# Nanobody contacts on a Brachyspira adhesin domain

A phenylalanine sits between an asparagine and a valine in one loop of the target, an adhesin domain-containing protein from Brachyspira (the sequence may be only one domain). All structures and binding effects described here were computed, and however plausible, none was measured.

Target: MLLKDRNGVYKGKATIKNFVKLDIDLEAIISEQGDITVNTLAPIVGKLSHSISLGSDYDKDDYNMKFNEDNFYIKFNSNESINIELPENISGSLIVTRNVTLNRV

Starting nanobody: QVKLQESGGGLVQPGESLTLSCAVSVRGVPLVILGWYRQAPGKQREMVASIFYNGTTYYLDSVKGRFTVSRDNTKNTVKLQMNSLKPEDTAIYYCNAIGFYRLRFDDYWGQGTQVTVSS

Predicted starting complex, target first:
Amino acid sequence: MLLKDRNGVYKGKATIKNFVKLDIDLEAIISEQGDITVNTLAPIVGKLSHSISLGSDYDKDDYNMKFNEDNFYIKFNSNESINIELPENISGSLIVTRNVTLNRV
Amino acid sequence: QVKLQESGGGLVQPGESLTLSCAVSVRGVPLVILGWYRQAPGKQREMVASIFYNGTTYYLDSVKGRFTVSRDNTKNTVKLQMNSLKPEDTAIYYCNAIGFYRLRFDDYWGQGTQVTVSS
Repeated sequence: MLLKDRNGVYKGKATIKNFVKLDIDLEAIISEQGDITVNTLAPIVGKLSHSISLGSDYDKDDYNMKFNEDNFYIKFNSNESINIELPENISGSLIVTRNVTLNRV
Repeated sequence: QVKLQESGGGLVQPGESLTLSCAVSVRGVPLVILGWYRQAPGKQREMVASIFYNGTTYYLDSVKGRFTVSRDNTKNTVKLQMNSLKPEDTAIYYCNAIGFYRLRFDDYWGQGTQVTVSS
């Protein structure tokens, strides 16, 4: 399945544990051009966005990317859901739900 | 990258006030939570006050009503106003920032500033 055929909006939830437990809404937008934008949507943290471009003809069911020393992993389960594994936290003060399922809406 | 520098610590008498300030040097990393932790000798580090990007605040119960955290998102500074200081507030105070970049949450720490409230 090509990445352009997965175009749409996918939503899920990540959890941050610090001094409180916070649930943060995640949104992934896949464009017909093969751009993936991940938005963090939460009232208390505002909107934060990160975008990558894989191209419309990307035909693999996963993607593992390095940003400097960081890795994150995207699994394209179908055109109905994706899984995102968030990069490992390099500090010991945060506990983050690293595996997040985002479902097409 | 993110660097944090605390200032404003010192020696004071009980009942006096101090203002701690933290200059946060950031390049391309949105800071979602800024705050202050403290560690007294022989104790674990504890959250004192935190402030989210949207202005929401959280405080340790023992400092509620005495301490006020604020942030300036334009200057990337966080301040802690400490009123009615008690000997129990004696600790090293650390500035803390939590950023989100490239789908990763990281925290960043300053080197600490000493606050001593004489008995």

Numbering runs sequentially along each chain, with no antibody scheme. All mutations were in the binder, and each trial was compared with the parent sequence, the best design up to that point.

## CDR2 and the middle of CDR3

Trial 1 made Thr56Gln/Leu103Met, in CDR2 and CDR3 respectively. The starting design had no reliable placement on the target, so its residues had no known partners. The variant's predicted grip neither tightened nor loosened. It too was unplaced, and both swaps kept the character of the side chain, one polar and one hydrophobic.

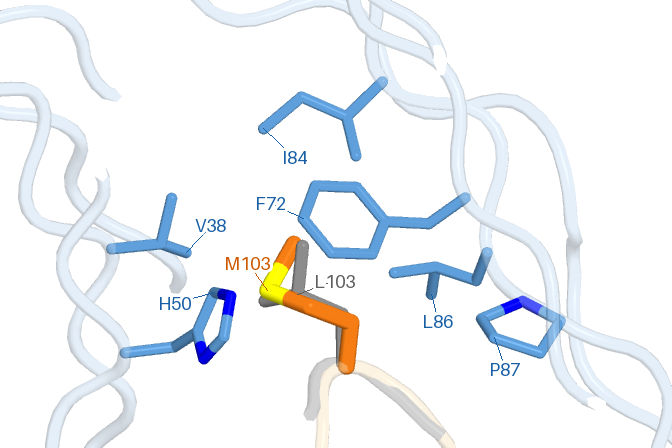
Leu103Met near the target's Val38, Phe72 and Leu86, with the old side chain gray, the new one orange and target residues blue. The close-ups each come from a single predicted structure, whose polar contacts are dashed; only those that persist from model to model count as bonds in the text.

Trial 2, Ser50Asn/Phe100Tyr, enlarged a polar CDR2 residue and added a hydroxyl to a CDR3 ring. Modelled engagement was comparable to the parent's, and the pose remained uncertain.

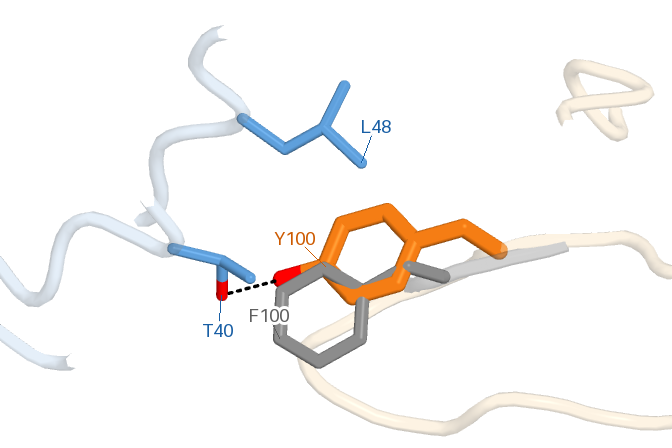
Phe100Tyr with the target's Thr40 and Leu48.

Trial 3 changed two hydrophobic CDR3 residues with Leu103His/Phe105Ile. Carrying these, the nanobody was predicted to be a weaker binder. No contacts could be assigned, though the loss of nonpolar surface was a possible cause.

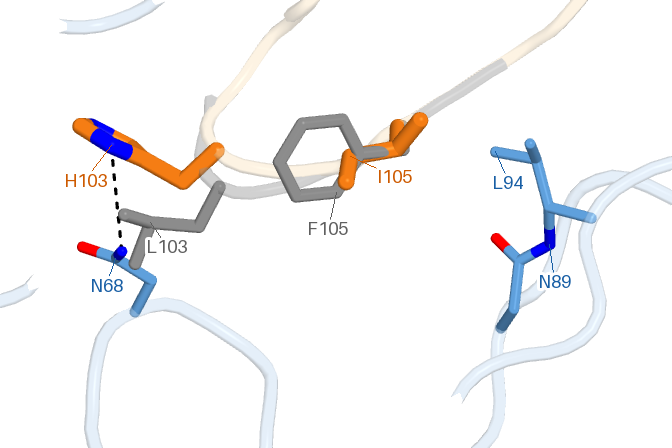
Leu103His/Phe105Ile, superposed on the parent, with the target's Asn68, Asn89 and Leu94.

Trial 4, Pro30Arg/Ser50Thr/Phe105Val, touched all three loops. The computed complex formed about as readily as before. This unplaced design could therefore lose the ring at 105 without a net cost, at least in this combination.

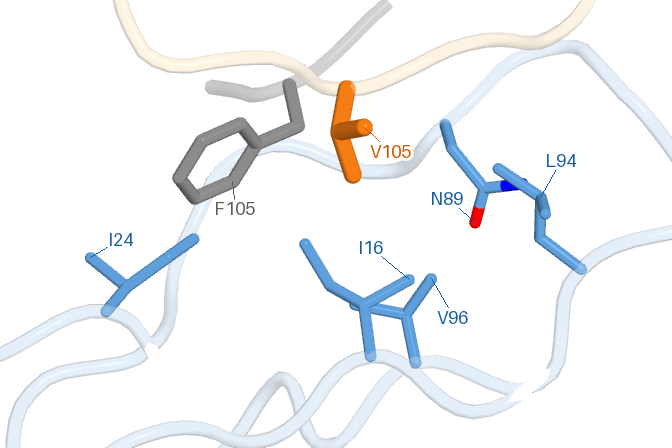
Phe105Val with the target's Ile16, Ile24 and Val96.

Trial 5, Tyr53Ala/Tyr58Arg/Leu103Arg, removed two CDR2 rings and added two positive charges. The predicted complex was weaker. Without a dependable pose, the three effects could not be separated.

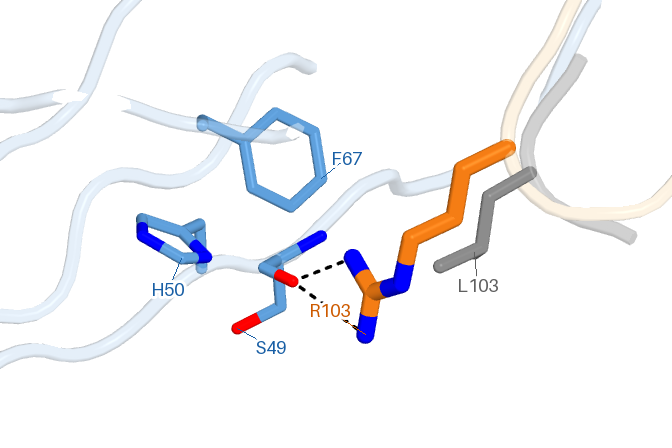
Leu103Arg, superposed on the parent, with the target's Ser49, His50 and Phe67.

Trial 6, Phe52Trp/Leu103Thr, enlarged a CDR2 ring and put a small polar residue in CDR3. Versus the parent, it was expected to bind worse. Either added bulk or lost hydrophobicity might have been responsible.

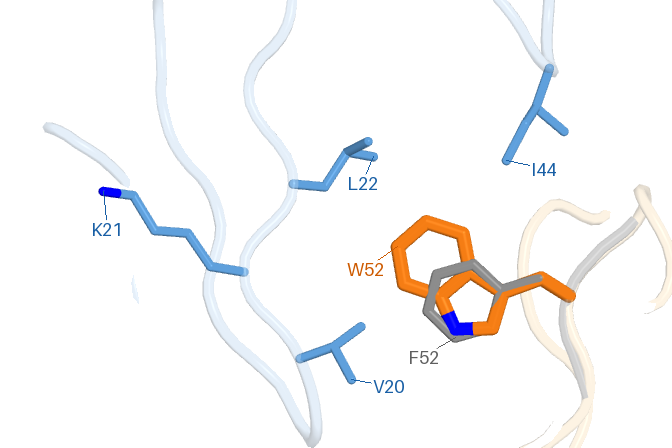
Phe52Trp, superposed on the parent, with the target's Val20, Leu22 and Ile44.

## CDR2 and the length of CDR3

Trial 7, Asn54Asp/Ile98Val, added a negative charge to CDR2 and trimmed one carbon near the start of CDR3. The modelled grip stayed about the same, again without a settled pose.

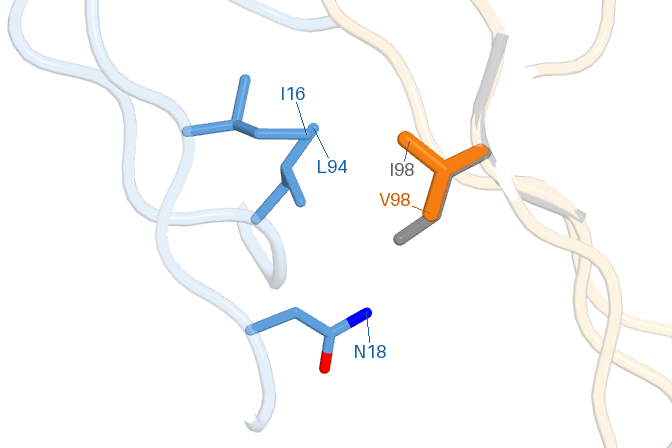
Ile98Val, superposed on the parent, with the target's Ile16, Asn18 and Leu94.

Trial 8, Tyr53Phe/Arg102Asn/Leu103Asn, removed a CDR2 hydroxyl and placed neighbouring amides in CDR3. Predicted engagement was reduced. No contacts explained this, but a polar residue at 103 had again accompanied a decline.

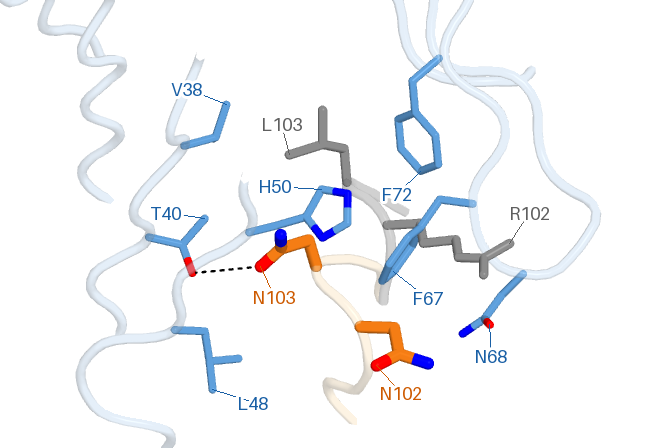
Arg102Asn/Leu103Asn with the target's Val38, His50, Phe67 and Phe72.

Trial 9, Tyr58Val/Phe105Asn, took one ring each from CDR2 and CDR3. The variant was probably a weaker binder, according to the prediction. Less nonpolar surface was available to bury, although the unresolved pose left this a guess.

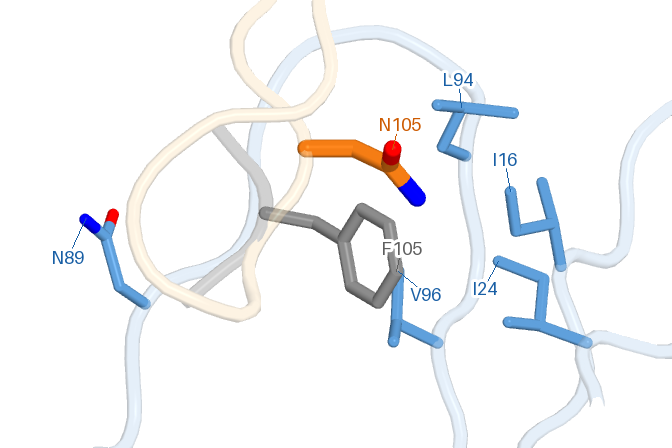
Phe105Asn with the target's Ile16, Ile24 and Leu94.

Trial 10, Asn54Ala/Leu103Asn/Asp107Leu, shortened a CDR2 residue and moved a leucine toward the end of CDR3. The modelled complex formed less readily. Any benefit from leucine at 107 did not offset the other changes.

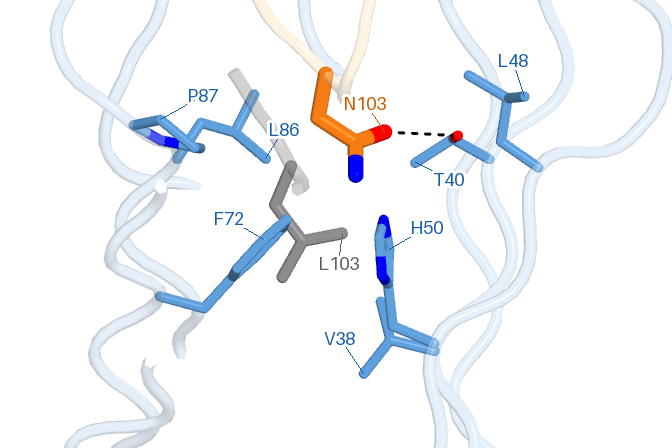
Leu103Asn with the target's Val38, Phe72 and Leu86.

Trial 11, Phe52Trp/Ile98Phe/Leu103His, put larger, ring-bearing side chains at three positions. The computed complex was weaker and still unplaced. As in trial 6, tryptophan at 52 came with a polar residue at 103, so it could not be judged alone.

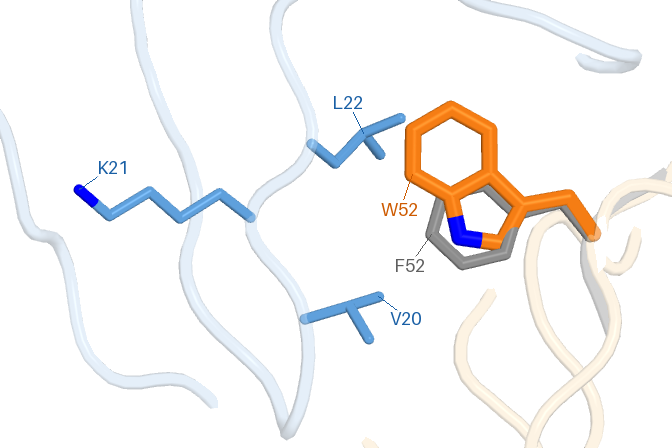
Phe52Trp, superposed on the parent, with the target's Val20, Lys21 and Leu22.

## CDR1, CDR2 and the end of CDR3

Trial 12 made Pro30Ser/Thr56Lys/Arg102Gly, one mutation per loop, in the still unplaced starting design. It was predicted to bind better and became the parent sequence. A pose could now be read: Ser30 rested against the target's Val45, Gly102 grazed the target's Leu48, Phe67 and Asn68, and Lys56 had no consistent partner. Replacing proline frees a backbone NH and may have let CDR1 settle, but no mutation was tested alone.

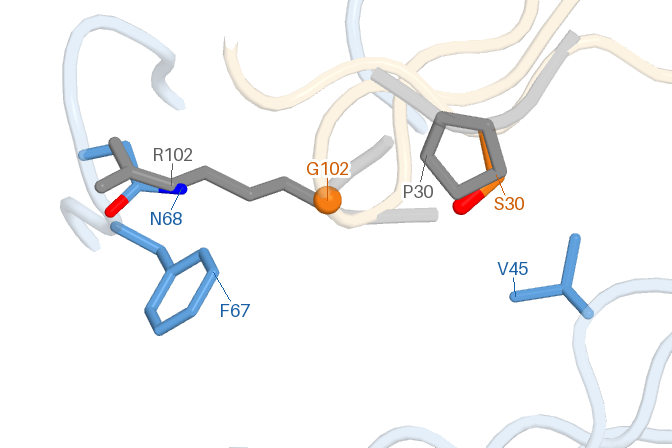
Pro30Ser/Arg102Gly, superposed on the parent, with the target's Val45, Phe67 and Asn68.

Trial 13 made Tyr101Arg/Asp107Tyr in CDR3. Tyr101 had leaned on the target's Asn68, while Asp107 had hydrogen-bonded to the target's Ser91 and Ser93 and touched its Leu94. The predicted grip loosened, and the pose became uncertain. Tyrosine may have fitted poorly at 107, or the ring at 101 may have been missed.

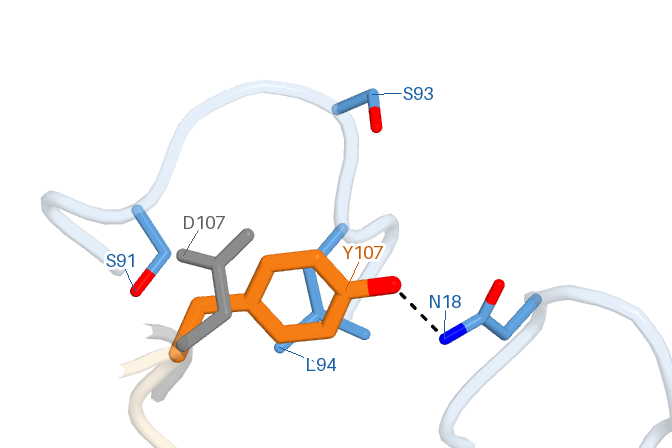
Asp107Tyr with the target's Asn18, Ser91, Ser93 and Leu94.

Trial 14 made Tyr53Trp/Asp107Met. Tyr53 in CDR2 had lain against the target's Ile44, and Asp107 had its bonds to the two serines. Modelled engagement improved, and this variant became the parent.

The binder shifted, with Trp53 covering the target's Leu41, Ala42 and Pro43, and Met107 meeting the target's Asn18. In CDR1, Gly28 gained a backbone hydrogen bond with the target's Val45, and Ser30 bonded to the target's Thr40 and the backbone of Ala42. Binder Val32 left the target's Ile44, and binder Phe100 left its Ile16 and Ile24. The broad indole plausibly suited this nonpolar loop, though methionine may have contributed as well.

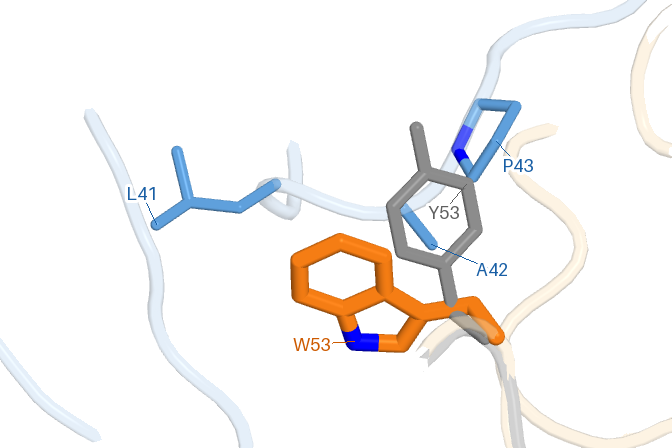
Tyr53Trp, superposed on the parent, with the target's Leu41, Ala42 and Pro43.

Trial 15, Ser30Pro/Trp53Tyr, restored two starting residues. Ser30 had been bonding to the target's Thr40 and Ala42, and Trp53 had covered its Leu41 to Pro43. The variant was predicted to be a far weaker binder, with no trustworthy pose. Proline cannot supply serine's hydroxyl or backbone NH, and tyrosine offers a smaller face, so both probably loosened the hold on the same stretch of target.

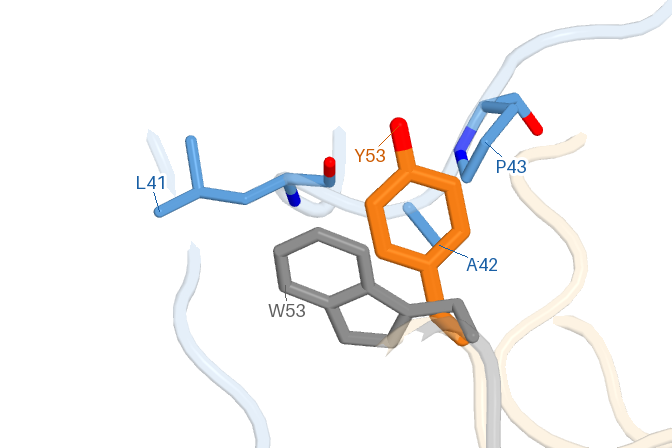
Trp53Tyr, superposed on the parent, with the target's Leu41, Ala42 and Pro43.

Trial 16 made Val26Gly/Leu31Phe in CDR1. Val26 had just brushed the target's Val45, while Leu31 had nestled against it and shared a backbone hydrogen bond with the target's Pro43. The computed complex formed less readily.

Neither new residue kept a lasting contact, and the binder moved, losing the hydrogen bonds from Gly28 and Ser30. New contacts from binder Tyr101, Asp106 and Met107, to the target's Glu69, Ser91 and Leu94 respectively, did not compensate. A bulkier ring or a more flexible backbone may have pulled CDR1 out of register.

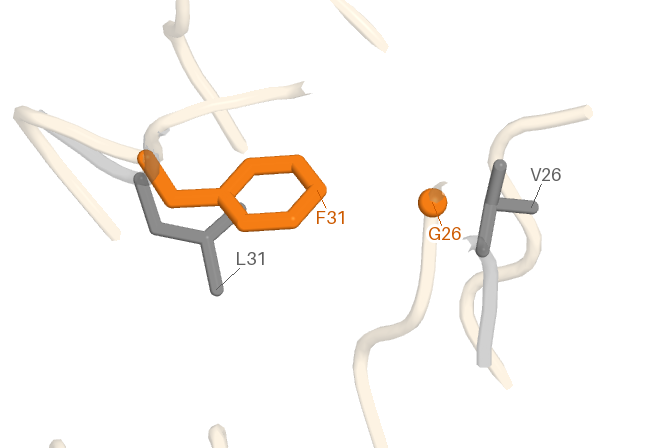
Val26Gly/Leu31Phe, superposed on the parent, with no target residue close enough to draw.

## The target's Phe19 and Phe67

Trial 17 made Ile33Leu/Gly102Arg. Ile33 in CDR1 had sat against the target's Phe19, and Gly102 in CDR3 had only skimmed the target's Phe67, Asp70 and Pro87. The predicted complex was tighter, and the variant became the parent.

Leu33 kept the Phe19 contact. Arg102 lay along the target's His50, Phe67 and Asn68 and hydrogen-bonded to Asn68, while Met107 also reached the target's Leu94. Arginine's long chain and polar tip seemed to suit this mixed surface, though leucine's share was unknown. Since arginine was the starting residue, trial 12 may have gained despite its removal, or its value may have depended on the later pose.

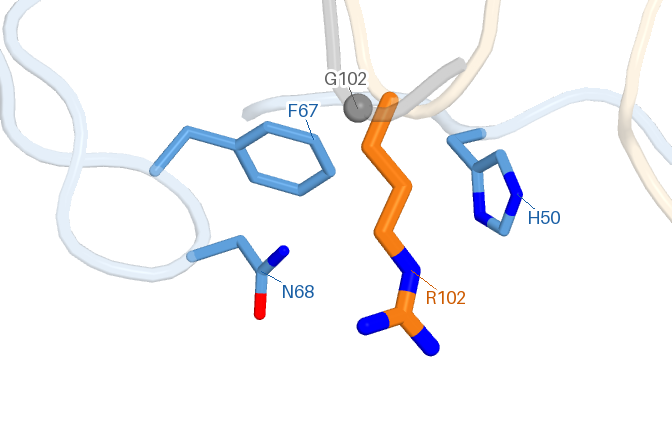
Gly102Arg with the target's His50, Phe67 and Asn68.

Trial 18 made Tyr101Asp/Leu103Glu in CDR3. Tyr101 had made slight contact with the target's His50, whereas Leu103 had been tucked among the target's Val38, Ile52, Phe67, Phe72 and Pro87. Versus the parent, the variant was expected to bind far worse, and it could no longer be placed. Burying a carboxylate in that hydrophobic pocket was the likely cost, perhaps compounded by two new negative charges near the target's Asp70.

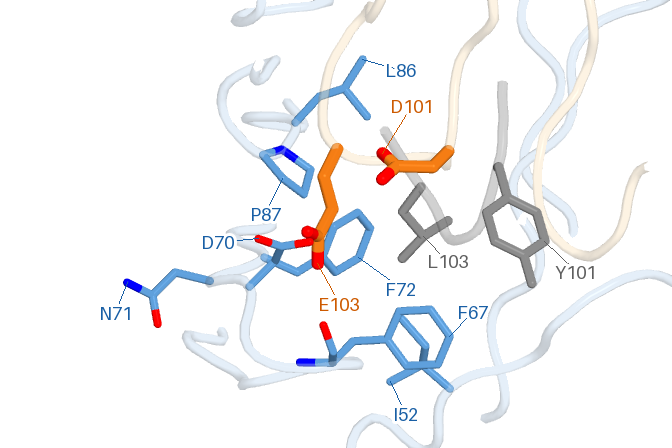
Tyr101Asp/Leu103Glu, superposed on the parent, with the target's Ile52, Phe67, Asp70 and Phe72.

## The whole interface

The best design came from trial 17 and differed from the start by Pro30Ser/Ile33Leu/Tyr53Trp/Thr56Lys/Asp107Met. It was predicted to bind far better than the start, with moderate confidence in the interface.

Final nanobody: QVKLQESGGGLVQPGESLTLSCAVSVRGVSLVLLGWYRQAPGKQREMVASIFWNGKTYYLDSVKGRFTVSRDNTKNTVKLQMNSLKPEDTAIYYCNAIGFYRLRFDMYWGQGTQVTVSS

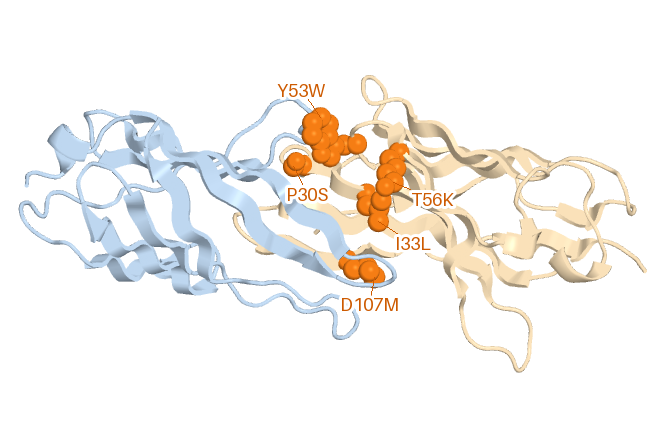
The final complex, with the target pale blue, the binder pale orange and side chains that differ from the start as orange spheres.

The predictions favored a hydrophobic CDR3 laid across the target's strands. Binder Phe100 met the target's Leu26, Val38 and Leu86, binder Phe105 met its Ile16, Ile24 and Val96, and Leu103 filled the pocket by its Phe67 and Phe72. Methionine appeared tolerable at 103, but every variant with a polar or charged residue there fared worse, always alongside other mutations. At the rim, binder Arg102 bonded to the target's Asn68, Arg104 formed a salt bridge with its Asp70, and Asp106 bonded to the backbone of its Ile90 and Ser91. Met107 lay against the target's Asn18 and Leu94.

Along the target's Thr40 to Val45, the models favored CDR1 backbone pairing, a small hydrogen-bonding residue at binder position 30, leucine at 31 and a broad aromatic at 53. The target's Phe19 was surrounded by binder Leu33, Met47, Ser50 and Tyr58. The predictions argued against proline at 30 with a smaller ring at 53, against glycine at 26 with a ring at 31, and most consistently against polarity or charge at 103.